Designing a minibinder against elongation factor 1 epsilon-1

The starting design is a 74-residue minibinder that lays its second and third helices against the GST C-terminal domain of eukaryotic translation elongation factor 1 epsilon-1 from the Chinese hamster, Cricetulus griseus.

Target sequence: HLVKQASKEHLLGSTAEEKALVQQWLEYRITQVDGHSSKEDTHTLLKDLNSYLEDKVYLAGYNITLADILLYYGLHRFIVDLTVQEKEKYLNVSRWFCHIQHYPDIRQHLSSVVFIKNRLYANS

Starting binder: SLQMKIMMEWLEEVKKEFIEKGMSEEDAEFILRALFSEYRADAREGITAEQFAKNFRPLVKFIIRKAEEAEKNQ

The predicted pose of the binder on its target:
């Protein structure tokens, strides 16, 4: 049914606003992540993303979308090399990354990144 | 180039799979553009079109599964 097929577009966003946000994250990936940057540029990117994720589980709306998946892929090479202290510095990014990497079949060819859960979730 | 031809053919195969599962042409095309953007990033790092297709097949399957789950739950 057409209405049910429209709801299958959750990965691209459920509303016009969410679809636009997903597309904006694709452009962010292309311009800010893939433009291979210095170590300093990488930490600036992580700092900004960390601030954005302070009160969010997903990058666009309240469900997993391609924004989460694409940023996960683009950031993997940076996150895999972070020290424990750096993962703590970018706590919201670490929490988000850890959450996304546990979705089935999103990434099977890339290593799972280890996080210390007590430091991601204060006194939970 | 040969690599670009291989990638475009793979993307067309993926698009057909998406359409067969009930995805609109507009949505399928958006996902293909996202996959192509991923390819351009990986190709810059030396990944071949064949390796990219292999690496990203799990994502294609995940997308198809989510589309199927949404239809089943409606």
């Amino acid at each position: 049914h057409l209405v049910k097929q429209a709801s299958k577009e959750h990965l691209l966003g459920s509303t016009a606003e969410e679809k636009a946000l997903v597309q904006q994250w694709l452009e962010y990936r292309i311009t800010q992540v893939d433009g291979h940057s210095s170590k300093e540029d990488t930490h600036t990117l992580l700092k900004d993303l960390n601030s954005y994720l302070e009160d969010k589980v997903y990058l666009a709306g309240y469900n997993i979308t391609l924004a989460d998946i694409l940023l996960y892929y683009g950031l993997h090479r940076f996150i895999v090399d972070l020290t424990v202290q750096e993962k703590e510095k970018y706590l919201n990014v670490s929490r988000w990354f850890c959450h996304i990497q546990h979705y089935p079949d999103i990434r099977q060819h890339l290593s799972s990144v280890v996080f210390i859960k007590n430091r991601l979730y204060a006194n939970s | 180039s040969l690599q670009m031809k291989i990638m475009m053919e793979w993307l067309e195969e993926v698009k057909k799979e998406f359409i067969e599962k009930g995805m609109s042409e507009e949505d399928a095309e958006f996902i293909l553009r996202a996959l192509f953007s991923e390819y351009r990033a990986d190709a810059r790092e030396g990944i071949t079109a064949e390796q990219f297709a292999k690496n990203f097949r799990p994502l294609v399957k995940f997308i198809i599964r989510k589309a199927e789950e949404a239809e089943k739950n409606q």

On binder helix 2, D27, F30 and I31 gather around target L12, A34 faces target L26 and L70, S37 meets target I30, and E38 pairs with target R29. On helix 3, F56 and L59 lean against target Y73, F62 lies among target L11, I69, Y103, D105 and I106, and R65 pairs with target D105.

All structures and binding verdicts here are computed predictions, untested by experiment. Each round mutates the reference, meaning the best binder so far.

Q: Binder R65 forms a salt bridge with target D105, A70 grazes target S7 and K8, and Q74 has no steady partner. How does R65H/A70D/Q74E compare with the reference in affinity?

A: It is predicted to fall short. The variant cannot be placed reliably on the target, so contacts offer no explanation, and no single mutation can be blamed.

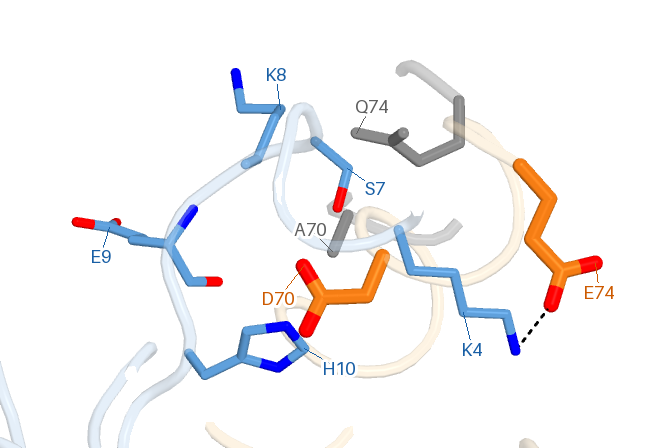
A70D and Q74E near target K4, S7, K8, E9 and H10, with old side chains gray, new ones orange and target residues blue. These views use one predicted model apiece and draw its polar contacts as dashes; some don't hold up in repeat predictions, and the text doesn't count them.

Q: Does R65K, at the binder arginine that pairs with target D105, strengthen binding?

A: No, predicted binding stays about the same. Lysine keeps the positive charge and the salt bridge, which fits an even trade. The starting design remains the reference.

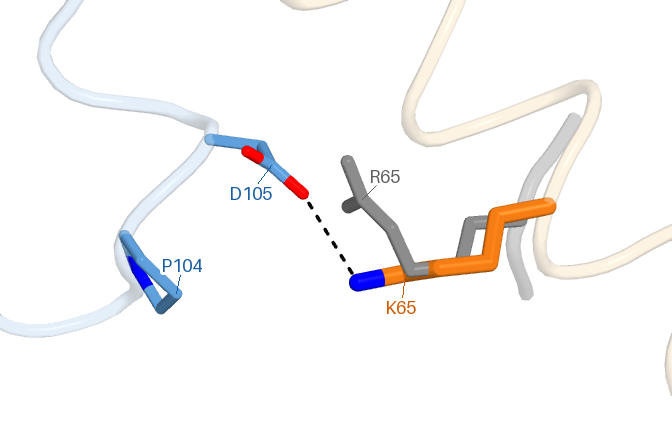
R65K beside target P104 and D105.

Q: Binder F30 rests against target L12, V22 and Q23. Which bin does F30I belong in: stronger binder, weaker binder or no change?

A: Stronger binder, by a large predicted margin. Isoleucine keeps only the contact with target L12, so added contacts do not explain the gain. A compact aliphatic side chain may let the helix settle better than the ring does. F30I is carried forward.

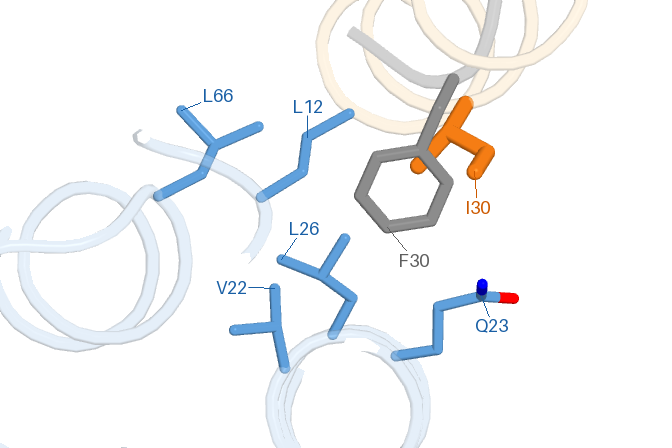
F30I among target L12, V22, Q23, L26 and L66.

Q: Binder A34 lightly brushes target L26, L66 and L70. Is A34K a good idea or a bad idea for binding?

A: Bad idea; predicted binding drops sharply. No dependable bound arrangement emerges. A long, charged side chain probably finds neither room nor a polar partner among these leucines.

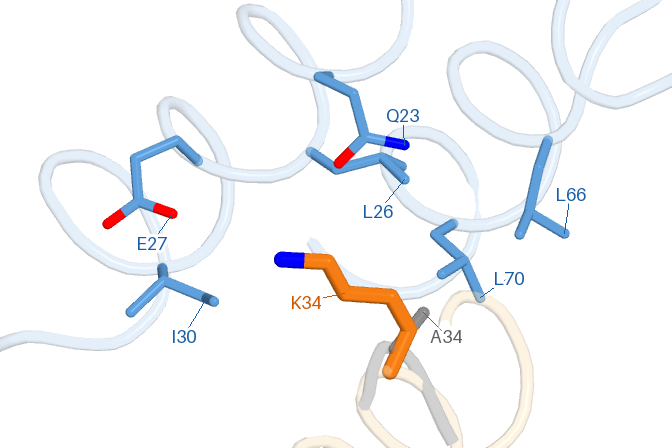
A34K with target Q23, L26, E27, I30, L66 and L70.

Q: Binder R44 skims target D34 and G35, F56 contacts target Y73 and H109, and K66 pairs with target E9 while touching target L11. Does R44K/F56Q/K66A strengthen, weaken or preserve binding?

A: It weakens binding greatly, by this estimate, and the binder's placement becomes uncertain. Losing both an aromatic ring and a lysine could loosen helix 3, but the three effects cannot be separated.

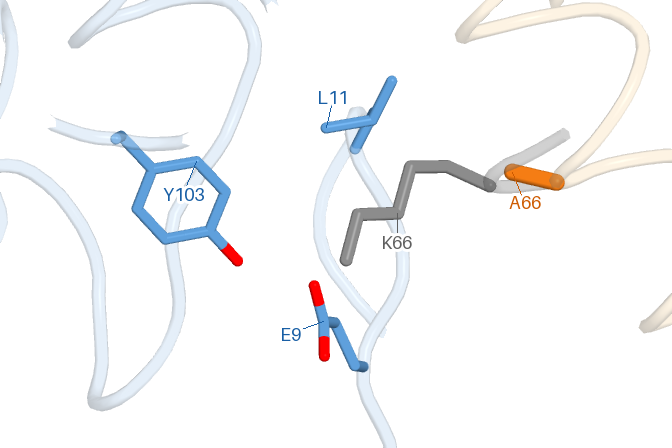
K66A near target E9, L11 and Y103, with the variant laid onto the earlier design's pose.

Q: Binder F62 nestles among target L11, I69, Y103, D105 and I106. How does F62Y measure up against the reference?

A: Its predicted affinity falls short. Tyrosine holds on to target L11 and D105 but loses I69, Y103 and I106. The added hydroxyl is probably hard to accommodate in this largely nonpolar pocket.

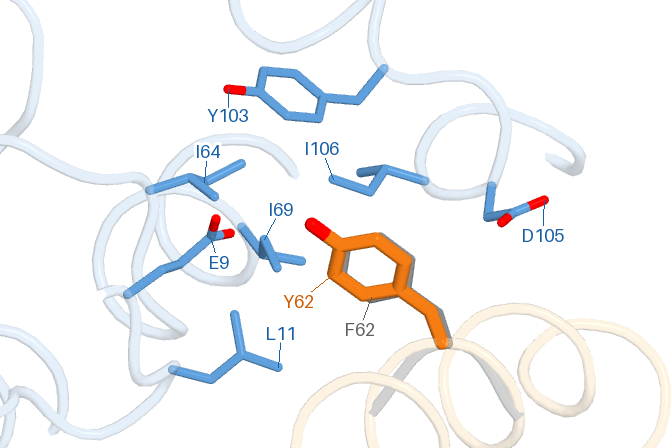
F62Y with target L11, I69, Y103, D105 and I106 among its neighbours.

Q: Binder S37, on helix 2, touches target I30. Does S37I strengthen binding?

A: Yes, predicted binding strengthens greatly. Isoleucine reaches target R29, I30 and L70, and binder R33 gains a salt bridge with target E27. The larger side chain likely covers a hydrophobic patch that small, polar serine leaves open. S37I joins F30I in the reference.

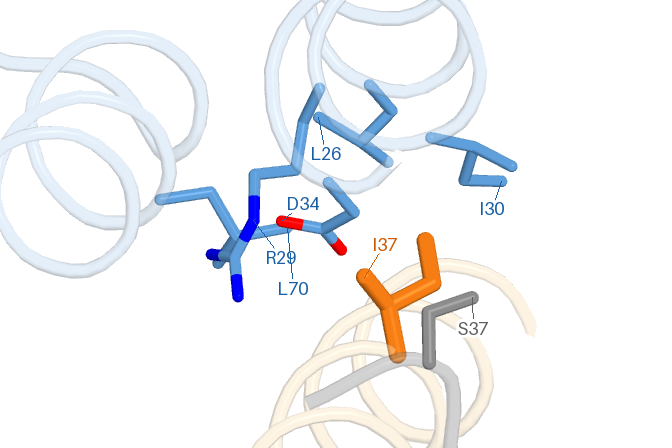
S37I facing target L26, R29, I30, D34 and L70.

Q: Binder I30 lies against target L12. Does I30V sort as stronger binder, weaker binder or no change?

A: No change is predicted. Valine still meets target L12, although binder I31 loses its contact there. The shorter branched side chain appears sufficient, and the reference keeps isoleucine.

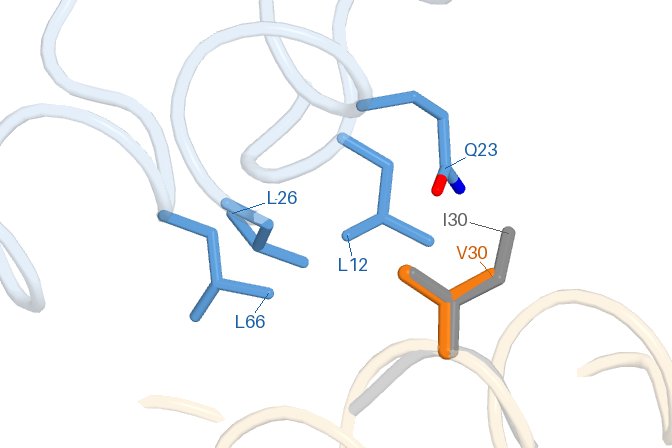
I30V near target L12, Q23, L26 and L66.

Q: Binder A34 contacts target L66 and L70, N55 meets target H109, and L59 rests on target I69 and Y73. A34G/N55T/L59Y: good idea or bad idea?

A: Bad idea; modelled binding drops steeply. G34 only grazes target L70, T55 retains target H109, and Y59 keeps target I69 but loses Y73. Binder F62 and K66 also let go of target Y103 and E9, respectively. Glycine may destabilize helix 2 and tyrosine may displace helix 3, though neither is tested alone.

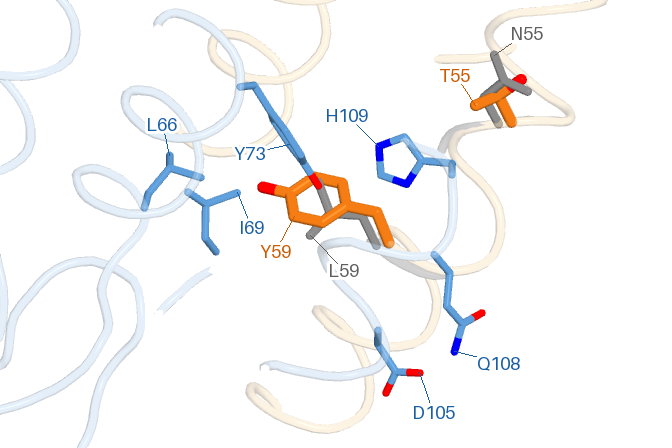
L59Y and N55T with target L66, I69, Y73, D105, Q108 and H109.

Q: With binder A34 sitting against target L66 and L70, is A34V likely to strengthen, weaken or preserve binding?

A: It weakens binding, by this estimate. Valine touches target L26 instead, and binder I31 loses target L12, while binder N73 gains a backbone hydrogen bond to target K8. Even modest nonpolar bulk seems enough to shift the helix here.

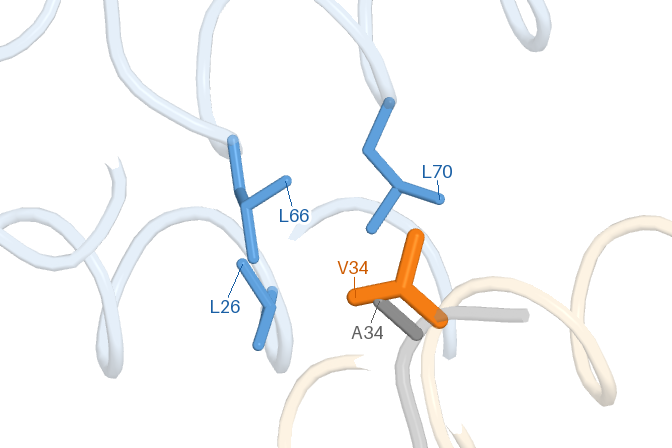
A34V among target L26, L66 and L70.

Q: Binder F62 contacts target L11, Y103, D105 and I106, R65 pairs with target D105, and A70 brushes target E9 and H10. How does F62A/R65N/A70M compare with the reference?

A: It falls far short in predicted affinity. A62 retains only target D105, N65 has no lasting partner, and M70 reaches target K4 and K8. Binder L59 loses target I69, and K66 loses target E9. Emptying the phenylalanine pocket is a plausible cause, though this round does not isolate it.

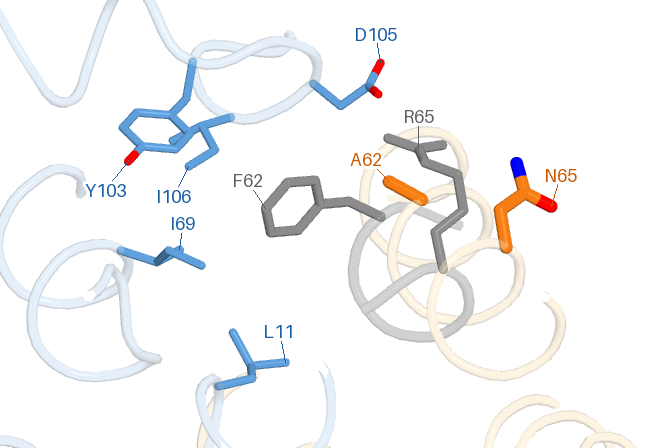
F62A and R65N beside target L11, I69, Y103, D105 and I106.

Q: Binder F56 leans on target Y73 and H109. Does F56I strengthen binding?

A: No, computed binding stays about the same. Isoleucine only skims target Y73, but binder D27 gains a salt bridge with target K19 and A34 picks up target L26. These gains may offset the lost ring. The reference keeps F56.

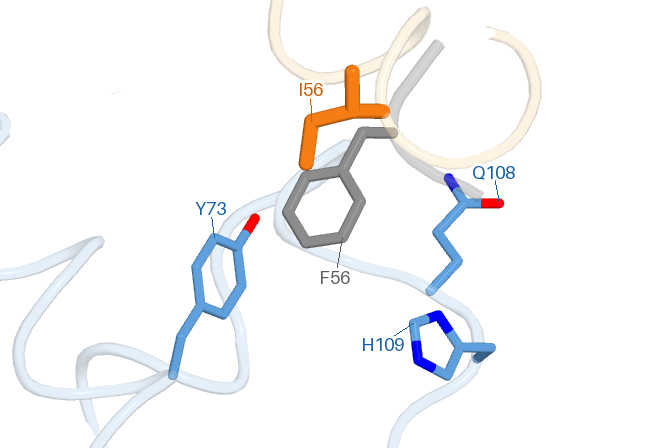
F56I near target Y73, Q108 and H109.

Q: Binder D27 hydrogen-bonds to target H10 and touches target L12, I37 contacts target R29, I30 and L70, and F56 meets target Y73 and H109. Which bin fits D27Y/I37L/F56S: stronger, weaker or unchanged?

A: A much weaker binder is predicted. Y27 lies along target E9, L11 and L12, L37 misses target L70, and S56 merely grazes target Q108. Binder I31 loses target L12, and K66 loses target E9. Poorer packing on both helices may be responsible, with each mutation's share unknown.

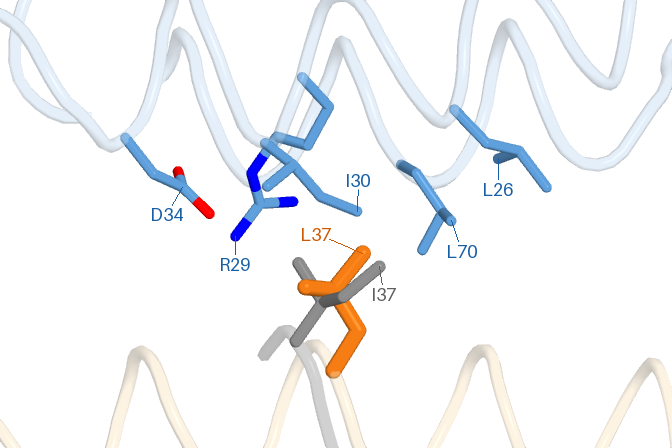
I37L facing target L26, R29, I30, D34 and L70.

Q: Binder I31 touches target L12. Is I31L a good idea or a bad one?

A: Neither, really. Predicted binding holds steady. Leucine keeps target L12 and adds L66, while binder K66 loses target E9. Either aliphatic shape seems to fit, and the reference is unchanged.

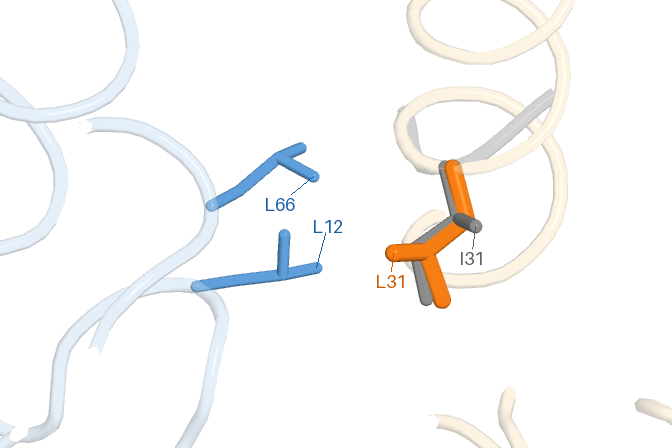
I31L beside target L12 and L66.

Q: Binder F62 sits within helix 3, against target L11, Y103, D105 and I106. Does F62P strengthen, weaken or preserve binding?

A: It weakens binding severely, by this estimate. Proline makes only glancing contact with target D105. Binder L59 loses target Y73, R65 loses its salt bridge, and K66 loses target E9. Proline removes the ring and cannot donate a backbone hydrogen bond, so it probably both vacates the pocket and distorts the helix.

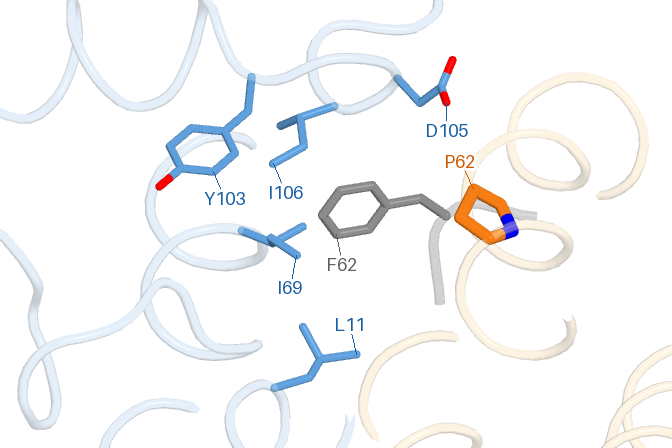
F62P with target L11, I69, Y103, D105 and I106.

Q: Binder I31 meets target L12, A34 meets target L66 and L70, and F62 meets target L11, Y103, D105 and I106. How does I31W/A34N/F62L compare with the reference?

A: It is predicted to fall far short. W31 spreads over target L11, L12 and L66, and N34 contacts target L26, L66 and L70. L62 keeps only target D105, and binder I37 loses target R29. A polar amide among leucines and an underfilled pocket could both contribute, despite the added contacts.

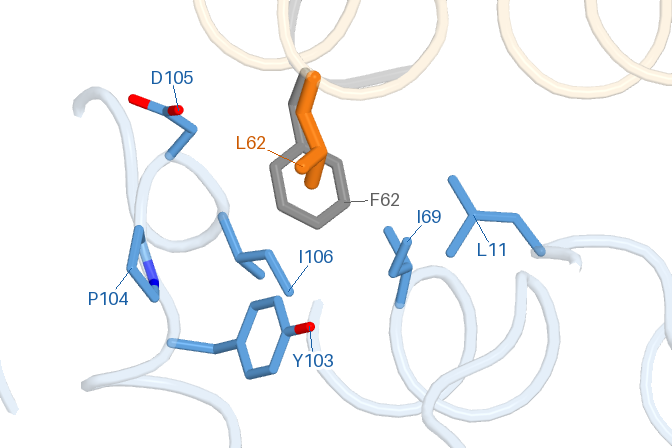
F62L near target L11, I69, Y103, P104, D105 and I106.

Q: Binder E38 forms a salt bridge with target R29 and touches target Y73, while binder E26 and A67 have no steady target contact. Does E26Q/E38Q/A67H strengthen binding?

A: Yes, it strengthens predicted binding. Q38 hydrogen-bonds to target R29 and retains target Y73, Q26 and H67 remain unengaged, and binder K66 loses target E9. These contacts do not explain the gain. Removing two negative charges may help, but the credit belongs to the set, and all three mutations are carried forward.

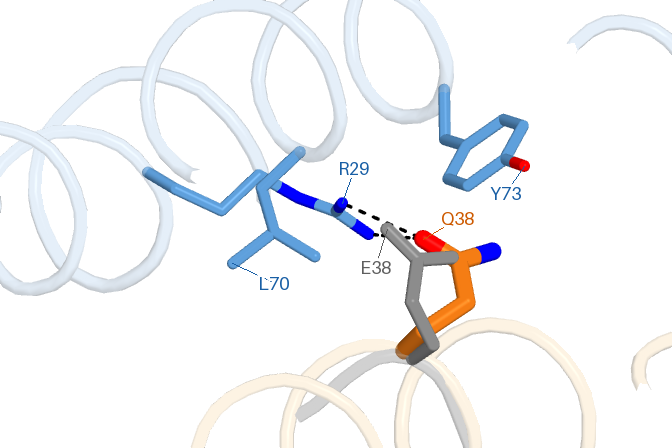
E38Q beside target R29, L70 and Y73.

Q: Binder R65 still pairs with target D105. Does R65M belong under stronger binder, weaker binder or no change?

A: No change, as modelled. Methionine finds no steady partner, which suggests that the salt bridge adds little, perhaps because water competes for both charges. The reference keeps arginine.

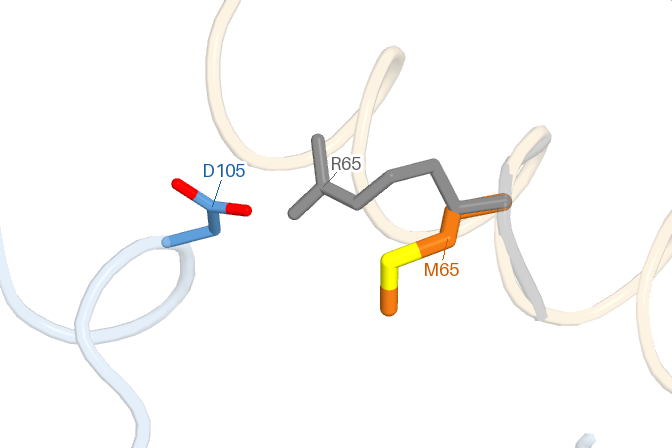
R65M beside target D105.

Q: Binder A70, late in helix 3, grazes target K8 and E9. A70S: good idea or bad idea?

A: Neither; expected binding holds steady. Serine just brushes target E9. This edge position probably makes too little contact for so small a change to matter, and alanine stays.

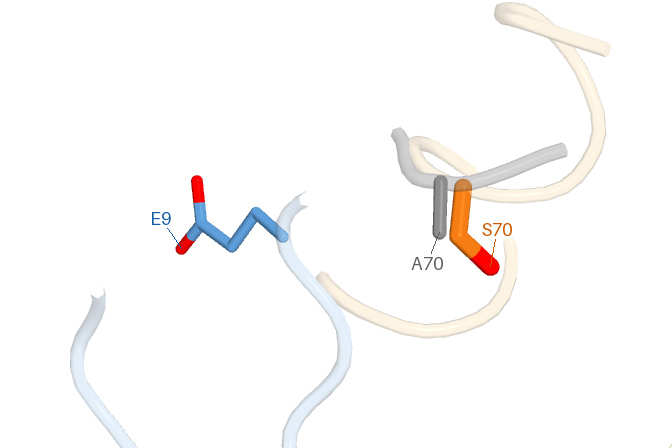
A70S near target E9.

The best design overall carries E26Q/F30I/S37I/E38Q/A67H. It is predicted to bind far better than the start, and its interface is modelled with confidence.

Final binder: SLQMKIMMEWLEEVKKEFIEKGMSEQDAEIILRALFIQYRADAREGITAEQFAKNFRPLVKFIIRKHEEAEKNQ

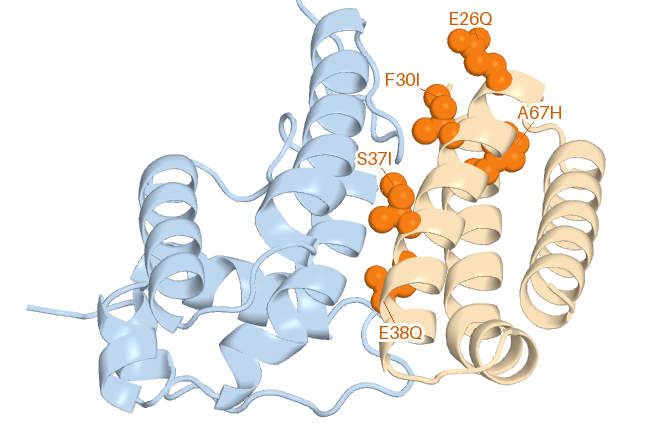
The final complex, with the target pale blue, the binder pale orange and side chains that differ from the start as orange spheres.

On binder helix 2, the predictions favor nonpolar side chains of carefully matched size: isoleucine or valine over phenylalanine at 30, and isoleucine or leucine at 31, both facing target L12. They favor alanine at 34, against the target's leucines, and isoleucine at 37, covering target R29, I30 and L70. Glutamine at 38, beside target R29 and Y73, is favored in company with binder Q26 and H67.

On helix 3, they favor phenylalanine at 62, against target Y103 and I106. Binder L59, on target I69 and Y73, and K66, on target E9 and L11, are prudent to keep, although the evidence comes only from combined mutations. Position 56 accepts phenylalanine or isoleucine, 65 can do without its salt bridge, and 70 tolerates serine. The predictions argue against added bulk or charge at 34, against replacing F62 even with tyrosine, and, less certainly, against glycine at 34 or a polar side chain at 56.